Designing a minibinder against a Dothideomycetes cupin protein

The target is an (S)-ureidoglycine aminohydrolase cupin domain-containing protein from Dothideomycetes.

Target sequence: MPVDFQSATERFKIPEAFGSHVFFRDIAGTKDADRAQDRLVGIWFRIEKGPEVGPGIHGYDECGVVWEGTVTLRDEIGNERTLGPGESFFIHRGSEVKFSSTDYGVCYKAAARPQGKL

Starting binder sequence: GRYANVKVTPLTLEYLRRFVRHLREYGAIDLKDDAEVEAVVAEYEDVESVDEFLRRVRERFGREIAKLPPDKRAFMEFSLEKFIDIVEYLADLQ

Predicted structure:
Amino acid sequence: MPVDFQSATERFKIPEAFGSHVFFRDIAGTKDADRAQDRLVGIWFRIEKGPEVGPGIHGYDECGVVWEGTVTLRDEIGNERTLGPGESFFIHRGSEVKFSSTDYGVCYKAAARPQGKL
Amino acid sequence: GRYANVKVTPLTLEYLRRFVRHLREYGAIDLKDDAEVEAVVAEYEDVESVDEFLRRVRERFGREIAKLPPDKRAFMEFSLEKFIDIVEYLADLQ
Repeated sequence: MPVDFQSATERFKIPEAFGSHVFFRDIAGTKDADRAQDRLVGIWFRIEKGPEVGPGIHGYDECGVVWEGTVTLRDEIGNERTLGPGESFFIHRGSEVKFSSTDYGVCYKAAARPQGKL
Repeated sequence: GRYANVKVTPLTLEYLRRFVRHLREYGAIDLKDDAEVEAVVAEYEDVESVDEFLRRVRERFGREIAKLPPDKRAFMEFSLEKFIDIVEYLADLQ
């Protein structure tokens, strides 16, 4: 099966999510949706300056790296870290994480879920 | 369905509590305080199976979410599906 390649310009095509200061788009993923235990998606994520926001409980593992700007992550027990370019994070299944930025932040993320699940 | 013989555990109810708090935080459900959150969670303490739990969760919270403006509705629907993922994961471990 051929490799799916993505242009760097994909990070500029991230639609606003939910009418908010958060933007994300699944840009690649496991093509066989029937393999529930072998799923992975790649995601461009952007957050603008604004209140912290999160999707609630993460039902899957997710990791990422800051590509540009800064992103602050805060978990449900109060651990907080502001990350810059090249710094990474791992959000465990069952965690509840909120994201924010004092200016803006861009991450590439990977999540153990089906592409386009919403 | 797939979880007809899988029981709801205390851990699943703890995740439900967190999900209900999340809905309250974003205005998707009109609850005054944590006591009302606990009352909602308590409605699920006697559910017979994860299949029944998931059906009631989708009906109950899907109804509340459906009342929201389109953008907030989409956000809370995303949150609901993430919660369902963790419930199914826990059920699969049994």

Every structure here, and every gain, loss or lack of effect, is computed rather than measured.

1. The first candidate swaps Ile86 to Leu and Tyr89 to Asp in binder helix 4. Both original residues rest against target Arg93, and Ile86 also meets target Ile57. The pair ranks worse than the start, which remains the parent sequence. The calculation cannot place the variant reliably, so its contacts are unknown. Reshaping one side chain or removing the other's ring may spoil the fit around Arg93, but the effects cannot be separated.

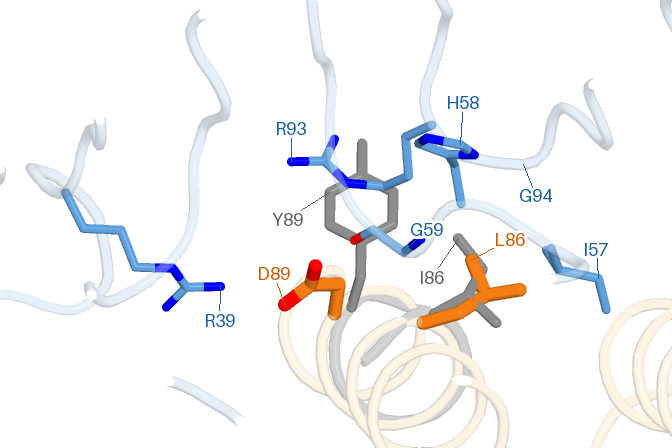
Ile86 to Leu and Tyr89 to Asp, overlaid on the parent's pose near target Ile57 and Arg93, with old side chains gray, new ones orange and target residues blue. Each close-up shows one of several predicted models, with close polar atoms joined by dashes; the discussion ignores those that don't recur across predictions.

2. His22 to Ile in binder helix 1 comes with Ala74 to Ile in helix 4. His22 lies against target Pro55 and Gly56 and hydrogen bonds to the Pro55 backbone, while Ala74 touches target Phe18. The calculation disfavors this candidate, and it is dropped. No dependable binding pose emerges. An isoleucine side chain cannot supply histidine's hydrogen bond, although added bulk at position 74 could also be responsible.

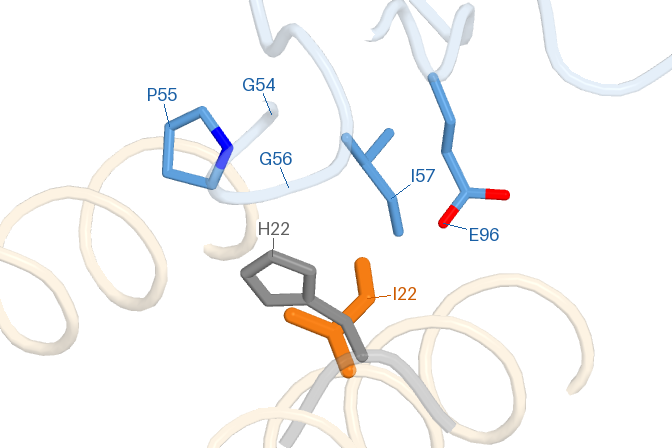
His22 to Ile beside target Pro55 and Gly56.

3. Asp71 to Asn alters a helix 4 residue that sits against target Phe18 and Gly19. The swap is predicted to improve binding and enters the parent sequence. Asn71 touches the same residues, so the contacts do not explain the gain. Possibly a neutral amide is easier than a charged carboxylate to shield from water beside an aromatic ring.

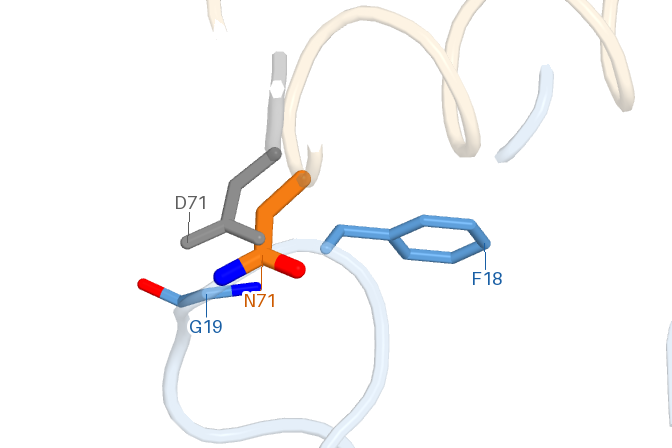
Asp71 to Asn next to target Phe18 and Gly19.

4. This candidate combines Arg18 to Glu in helix 1 with Asp85 to Glu in helix 4. Binder Arg18 leans on target Ile57 and hydrogen bonds to the backbone of target Gly94, and Asp85 touches target Gly59. Together the swaps are predicted to be harmful, and neither is kept. The pose is uncertain. Reversing the charge near target Glu76 and Glu96 could cause repulsion, but the longer acid at position 85 may contribute.

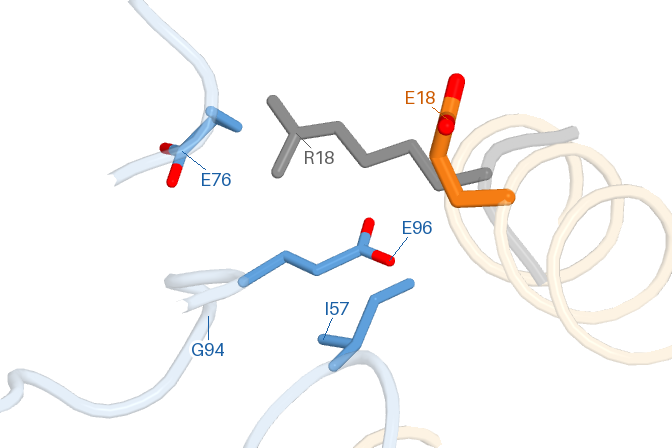
Arg18 to Glu among target Ile57, Glu76, Gly94 and Glu96.

5. Ile86 to Met changes a helix 4 residue whose only steady partner in the current parent is target Arg93. The candidate ranks better and becomes the parent sequence. Met86 reaches target Ile57, Gly59 and Gly94 as well as Arg93, and binder Ala74 regains contact with target Phe18. A longer, flexible, unbranched side chain probably fits more fully between these two target loops.

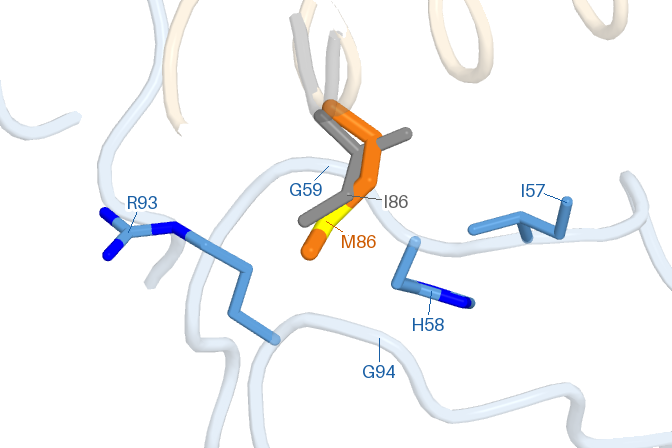
Ile86 to Met with target Ile57, Gly59, Arg93 and Gly94.

6. Phe19 to Pro replaces a binder residue in helix 1 that only grazes target Ile57. It is predicted to impair binding severely and is discarded. The variant has no trustworthy pose. Proline lacks the backbone amide hydrogen that a helix uses for bonding, so it probably distorts helix 1, and losing the ring may also weaken the binder's own packing. A residue can matter while making little contact with the target.

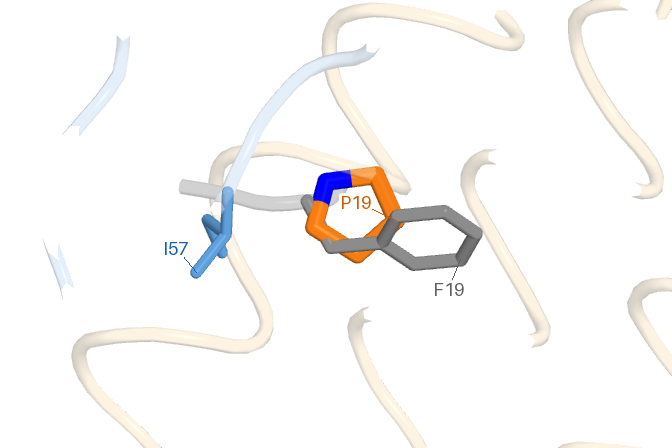
Phe19 to Pro, overlaid on the parent's pose beside target Ile57.

7. His22 to Gln is paired with Met86 to Leu. Binder His22 bonds to the backbone of target Pro55, and Met86 spans the target loops bearing Ile57 and Arg93. The candidate ranks far worse, leaving the parent sequence in place. Its position on the target is unresolved. Glutamine may not reproduce the ring's bonding geometry, and branched leucine may lack methionine's reach. Leu86 has now appeared in two disfavored pairs, but neither isolates it.

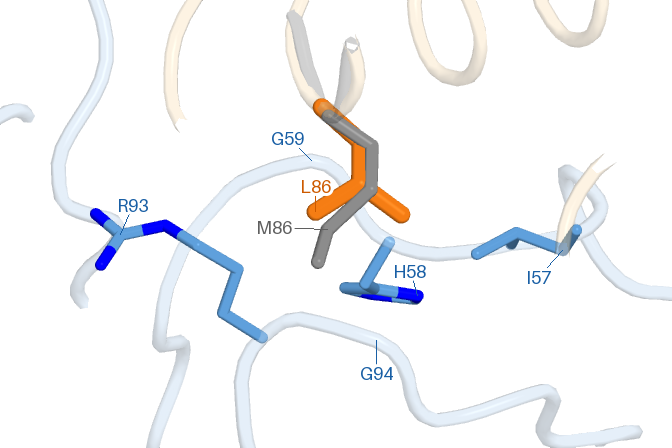
Met86 to Leu near target Ile57, Gly59 and Arg93.

8. Phe78 to Lys affects a helix 4 ring nestled among target Phe18, Phe24, Pro55 and Leu118. The swap is strongly disfavored by the calculation, so Phe78 stays. New contacts cannot be assigned with confidence. The likely cost is that a hydrophobic patch loses its aromatic partner and is offered a charged group that prefers water.

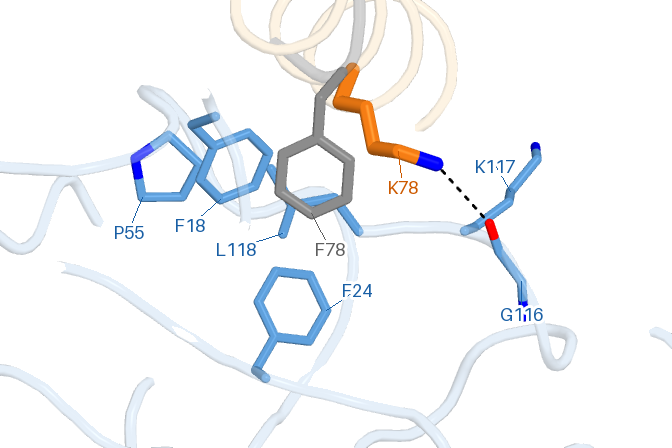
Phe78 to Lys amid target Phe18, Phe24, Pro55 and Leu118.

9. Asp85 to Ala trims a helix 4 residue that, in this parent, forms salt bridges with target Arg35 and Lys117 and touches target Gly59. The swap is predicted to be harmless, though it is not adopted. Ala85 keeps only the Gly59 contact. The salt bridges apparently add little overall, perhaps because their attraction barely repays the cost of taking water away from the charges.

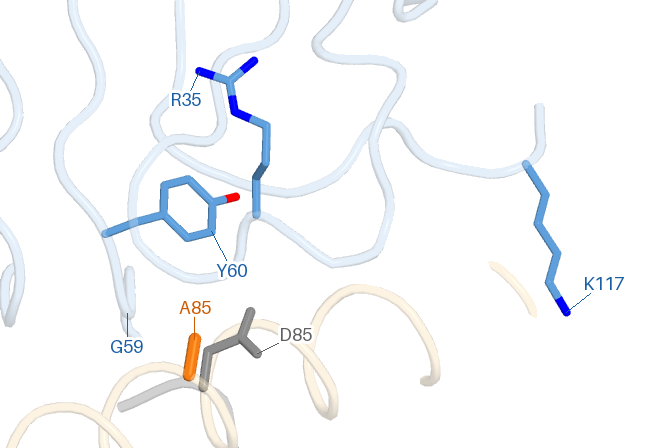
Asp85 to Ala with target Arg35, Gly59 and Lys117.

10. Phe75 to Trp and Ser79 to Ala lie a turn apart in helix 4. Phe75 covers target Phe18, Val53, Gly54 and Pro55, and Ser79 hydrogen bonds to the Pro55 backbone. This pair ranks worse and is set aside. Trp75 keeps the same partners, but Ala79 has no hydroxyl to bond with and merely brushes Pro55, while binder Ala74 loses target Phe18. The missing bond is a plausible cause, as is crowding by the larger ring.

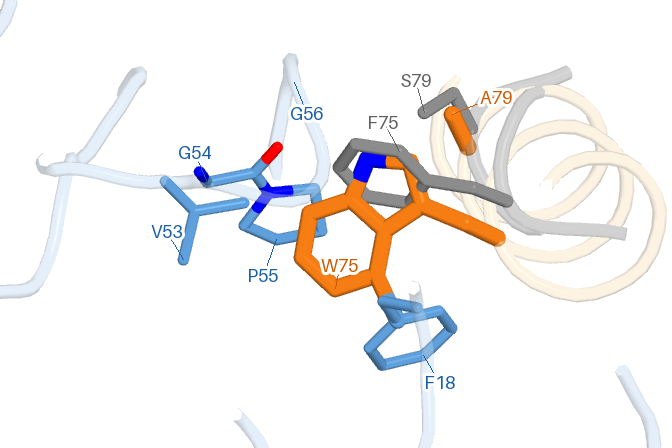
Phe75 to Trp and Ser79 to Ala by target Phe18, Val53, Gly54 and Pro55.

11. Also in helix 4, Glu81 to Tyr accompanies Glu88 to Asn. Glu81 just reaches target Lys117, and Glu88 forms a salt bridge with target Arg35. The ranking hardly moves, and the parent sequence is retained. Tyr81 settles against Lys117, whereas Asn88 has no lasting partner. Binder Lys82 gains a hydrogen bond to target His58 and escapes the like charge of target Arg113, but binder Arg18 loses its bonds to target Gly94 and Glu96. These changes may cancel, or each may matter little.

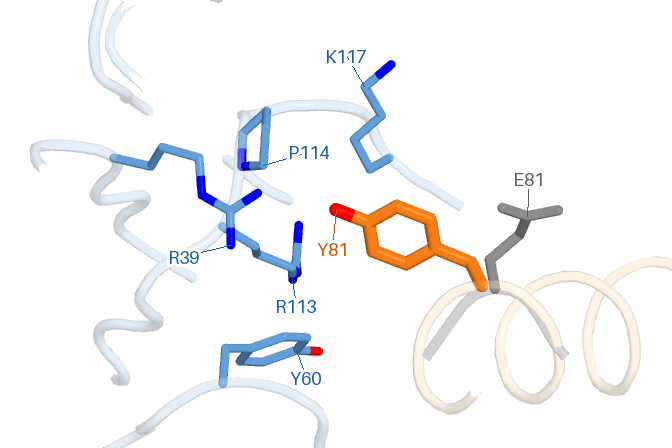
Glu81 to Tyr near target Arg113, Pro114 and Lys117.

12. Asp85 to Tyr again replaces the binder acid that pairs with target Arg35 and Lys117 and touches target Gly59. The calculation favors the swap, and it is carried forward. Tyr85 gives up the salt bridges and lies against target Gly59, Tyr60, Arg113 and Pro114. Since alanine removes the same charge without benefit, the gain probably comes from the surface that the ring covers.

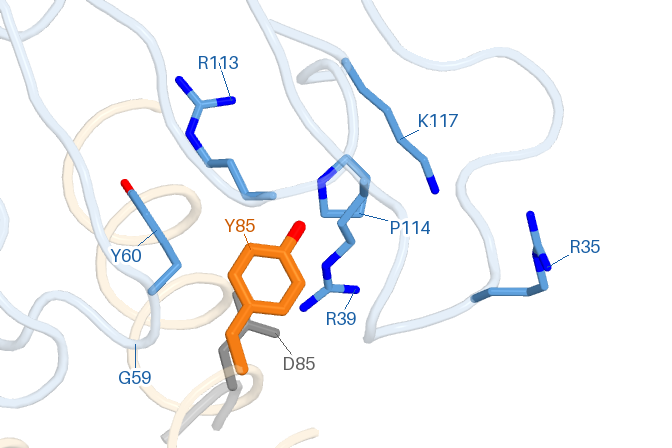
Asp85 to Tyr with target Gly59, Tyr60, Arg113 and Pro114.

13. Arg18 to Tyr changes a helix 1 residue that contacts target Ile57, bonds to the backbone of target Gly94 and forms a salt bridge with target Glu96. Binding is predicted to be impaired, so Arg18 stays. Tyr18 retains only Ile57. Binder Tyr85 gains hydrogen bonds to the backbones of target Ala36 and Ala112, but binder Lys82 loses its backbone bond to target Gly59, and binder Met86 leaves target Ile57 and Gly94. The bulky ring may shift the binder enough to disturb helix 4.

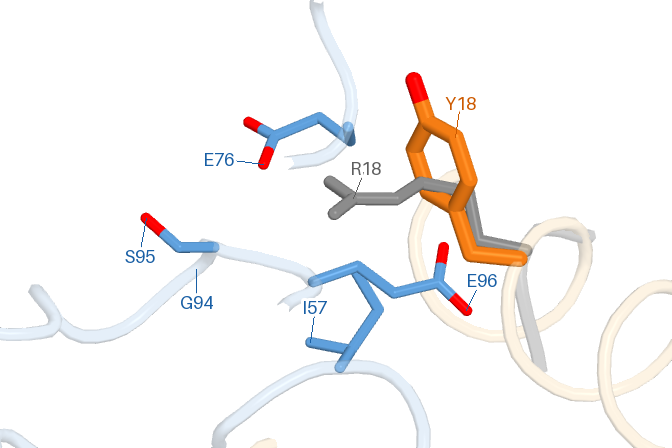
Arg18 to Tyr beside target Ile57, Gly94 and Glu96.

14. His22 to Lys replaces the helix 1 ring that rests on target Pro55 and Gly56 and bonds to the Pro55 backbone. The candidate ranks far worse and is rejected. Lys22 touches only Gly56. Binder Tyr26 also loses its bond to the backbone of target Gly54, and binder Arg18 and Phe78 lose their packing against target Glu96 and Arg113, respectively. This lone swap suggests that histidine's compact shape and hydrogen bond help seat the binder in a way that a flexible, charged chain cannot.

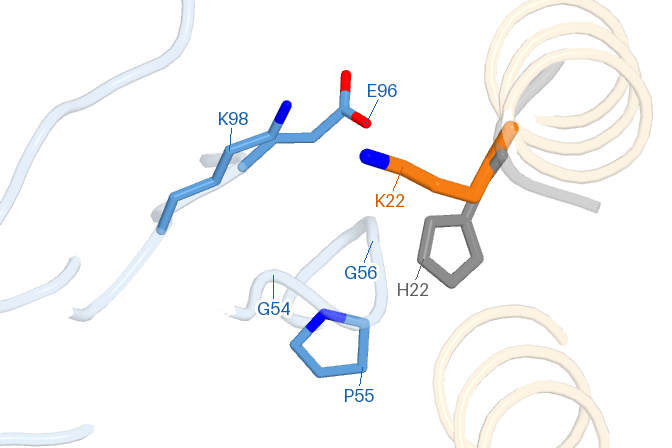
His22 to Lys alongside target Gly54, Pro55 and Gly56.

15. Tyr15 to Phe in helix 1 comes with Lys82 to Gly in helix 4. Tyr15 touches target Ile57 and Gly94. Lys82 meets target Pro55, hydrogen bonds to target Tyr60, makes a backbone bond with target Gly59 and sits near the positive target Arg113. The pair is predicted to be helpful, and both swaps join the parent sequence. Phe15 keeps the same partners, Gly82 keeps only the backbone bond, and binder Phe75 loses target Pro55. Relief of repulsion or crowding at position 82 may outweigh glycine's usual cost in a helix, but this candidate alone cannot divide the credit.

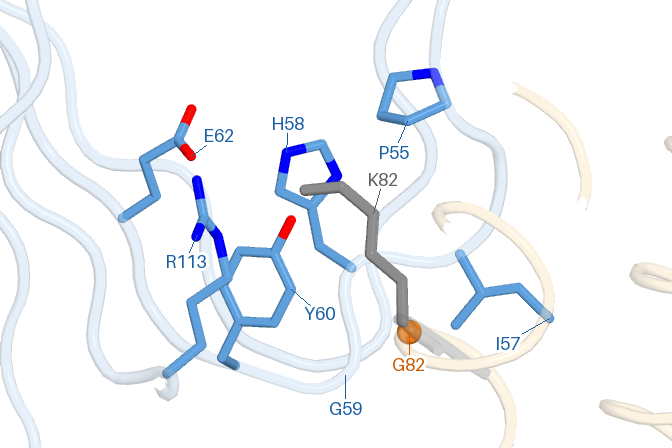
Lys82 to Gly with target Pro55, Gly59, Tyr60 and Arg113.

16. Arg18 to His returns to the binder residue that engages target Ile57, Gly94 and Glu96. It ranks about level with the parent sequence, which is kept. His18 holds only the Ile57 contact, so arginine's polar bonds look dispensable. Tyrosine loses those same bonds, which suggests that its poorer result comes from its size and the accompanying shifts.

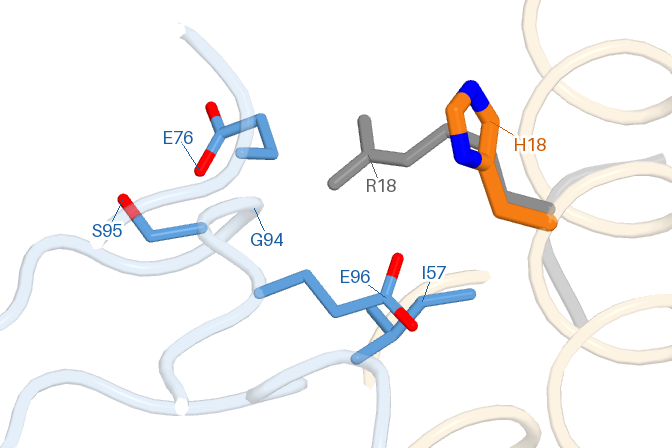
Arg18 to His near target Ile57, Gly94 and Glu96.

17. Phe15 to Tyr restores the starting residue in helix 1, alongside Glu88 to Asp in helix 4. Phe15 lies against target Ile57 and Gly94, while Glu88 now has no persistent target contact. The calculation shows no real preference, and neither swap is retained. Tyr15 has the same partners as phenylalanine, and Asp88 stays unengaged. The hydroxyl seems unimportant, unless the two swaps offset each other.

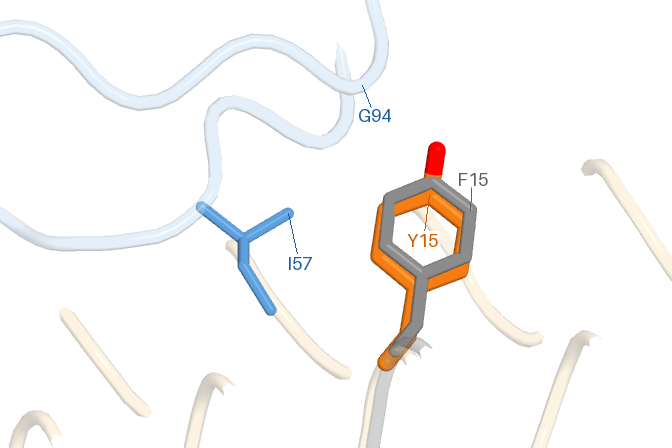
Phe15 to Tyr beside target Ile57 and Gly94.

18. Glu88 to Asp is now made alone, shortening a binder side chain with no steady partner. Its predicted effect is neutral, and the parent sequence stands. Asp88 likewise makes no lasting contact with the target. This argues against cancellation in candidate 17, and so points to Lys82 to Gly as the likely source of the gain in candidate 15.

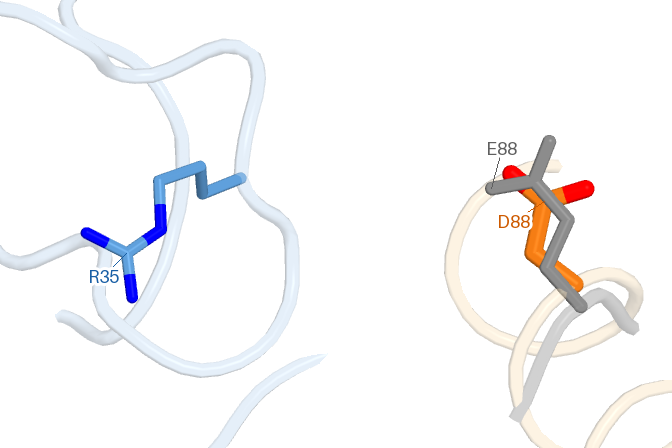
Glu88 to Asp shown with target Arg35.

19. Met86 to Tyr puts a ring where the binder's methionine meets target Ile57, Gly59, Arg93 and Gly94. The candidate ranks about the same, so Met86 remains. Tyr86 reaches the same residues, binder Phe83 gains contact with Ile57, and binder Arg18 loses its bond to Gly94. Reaching both loops seems to matter more here than whether the side chain is aromatic.

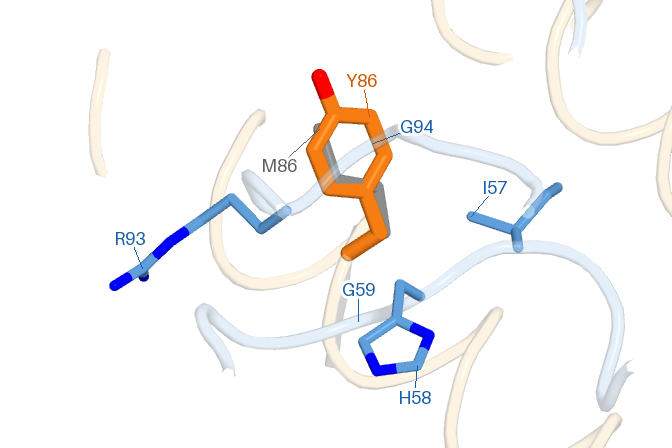
Met86 to Tyr among target Ile57, Gly59, Arg93 and Gly94.

The best design overall is candidate 15, which carries Tyr15 to Phe, Asp71 to Asn, Lys82 to Gly, Asp85 to Tyr and Ile86 to Met. It ranks far better than the start, and its interface is predicted with confidence.

Final binder sequence: GRYANVKVTPLTLEFLRRFVRHLREYGAIDLKDDAEVEAVVAEYEDVESVDEFLRRVRERFGREIAKLPPNKRAFMEFSLEGFIYMVEYLADLQ

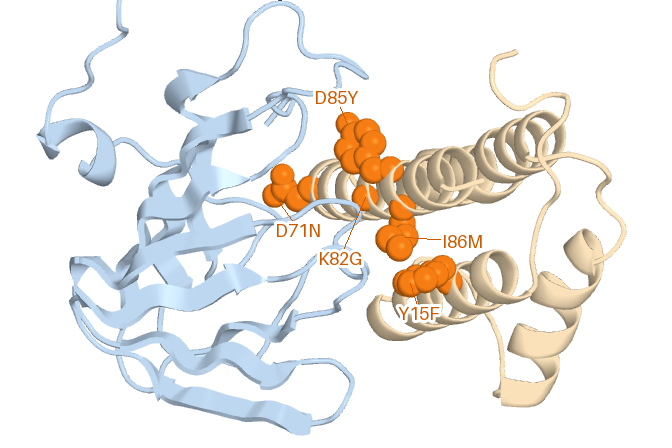
The whole final complex, with the target pale blue, the binder pale orange and side chains that differ from the start as orange spheres.

The predictions favor a binder whose helices 1 and 4 fit closely along the target loop from Val53 to Tyr60. Binder His22, Tyr26 and Ser79 offer hydrogen bonds to that loop's backbone, with the strongest evidence for keeping His22. Binder Phe78 supplies a hydrophobic ring to the patch around target Phe18 and Phe24, with binder Phe75 alongside. Elsewhere on helix 4, the calculation prefers neutral Asn to Asp at 71, apparently Gly to Lys at 82, a tyrosine ring at 85, and a long side chain such as Met or Tyr at 86. Binder position 15 accepts Phe or Tyr, 18 accepts Arg or His, and 88 appears tolerant.

The predictions argue against proline at binder position 19, lysine at 22 or 78, and tyrosine at 18. Swaps disfavored only in pairs, including those giving binder Glu18, Ala79 and Leu86, call for caution without individual blame. On this surface, close packing and hydrogen bonds to the target backbone appear to do more for predicted binding than the salt bridges that were tested.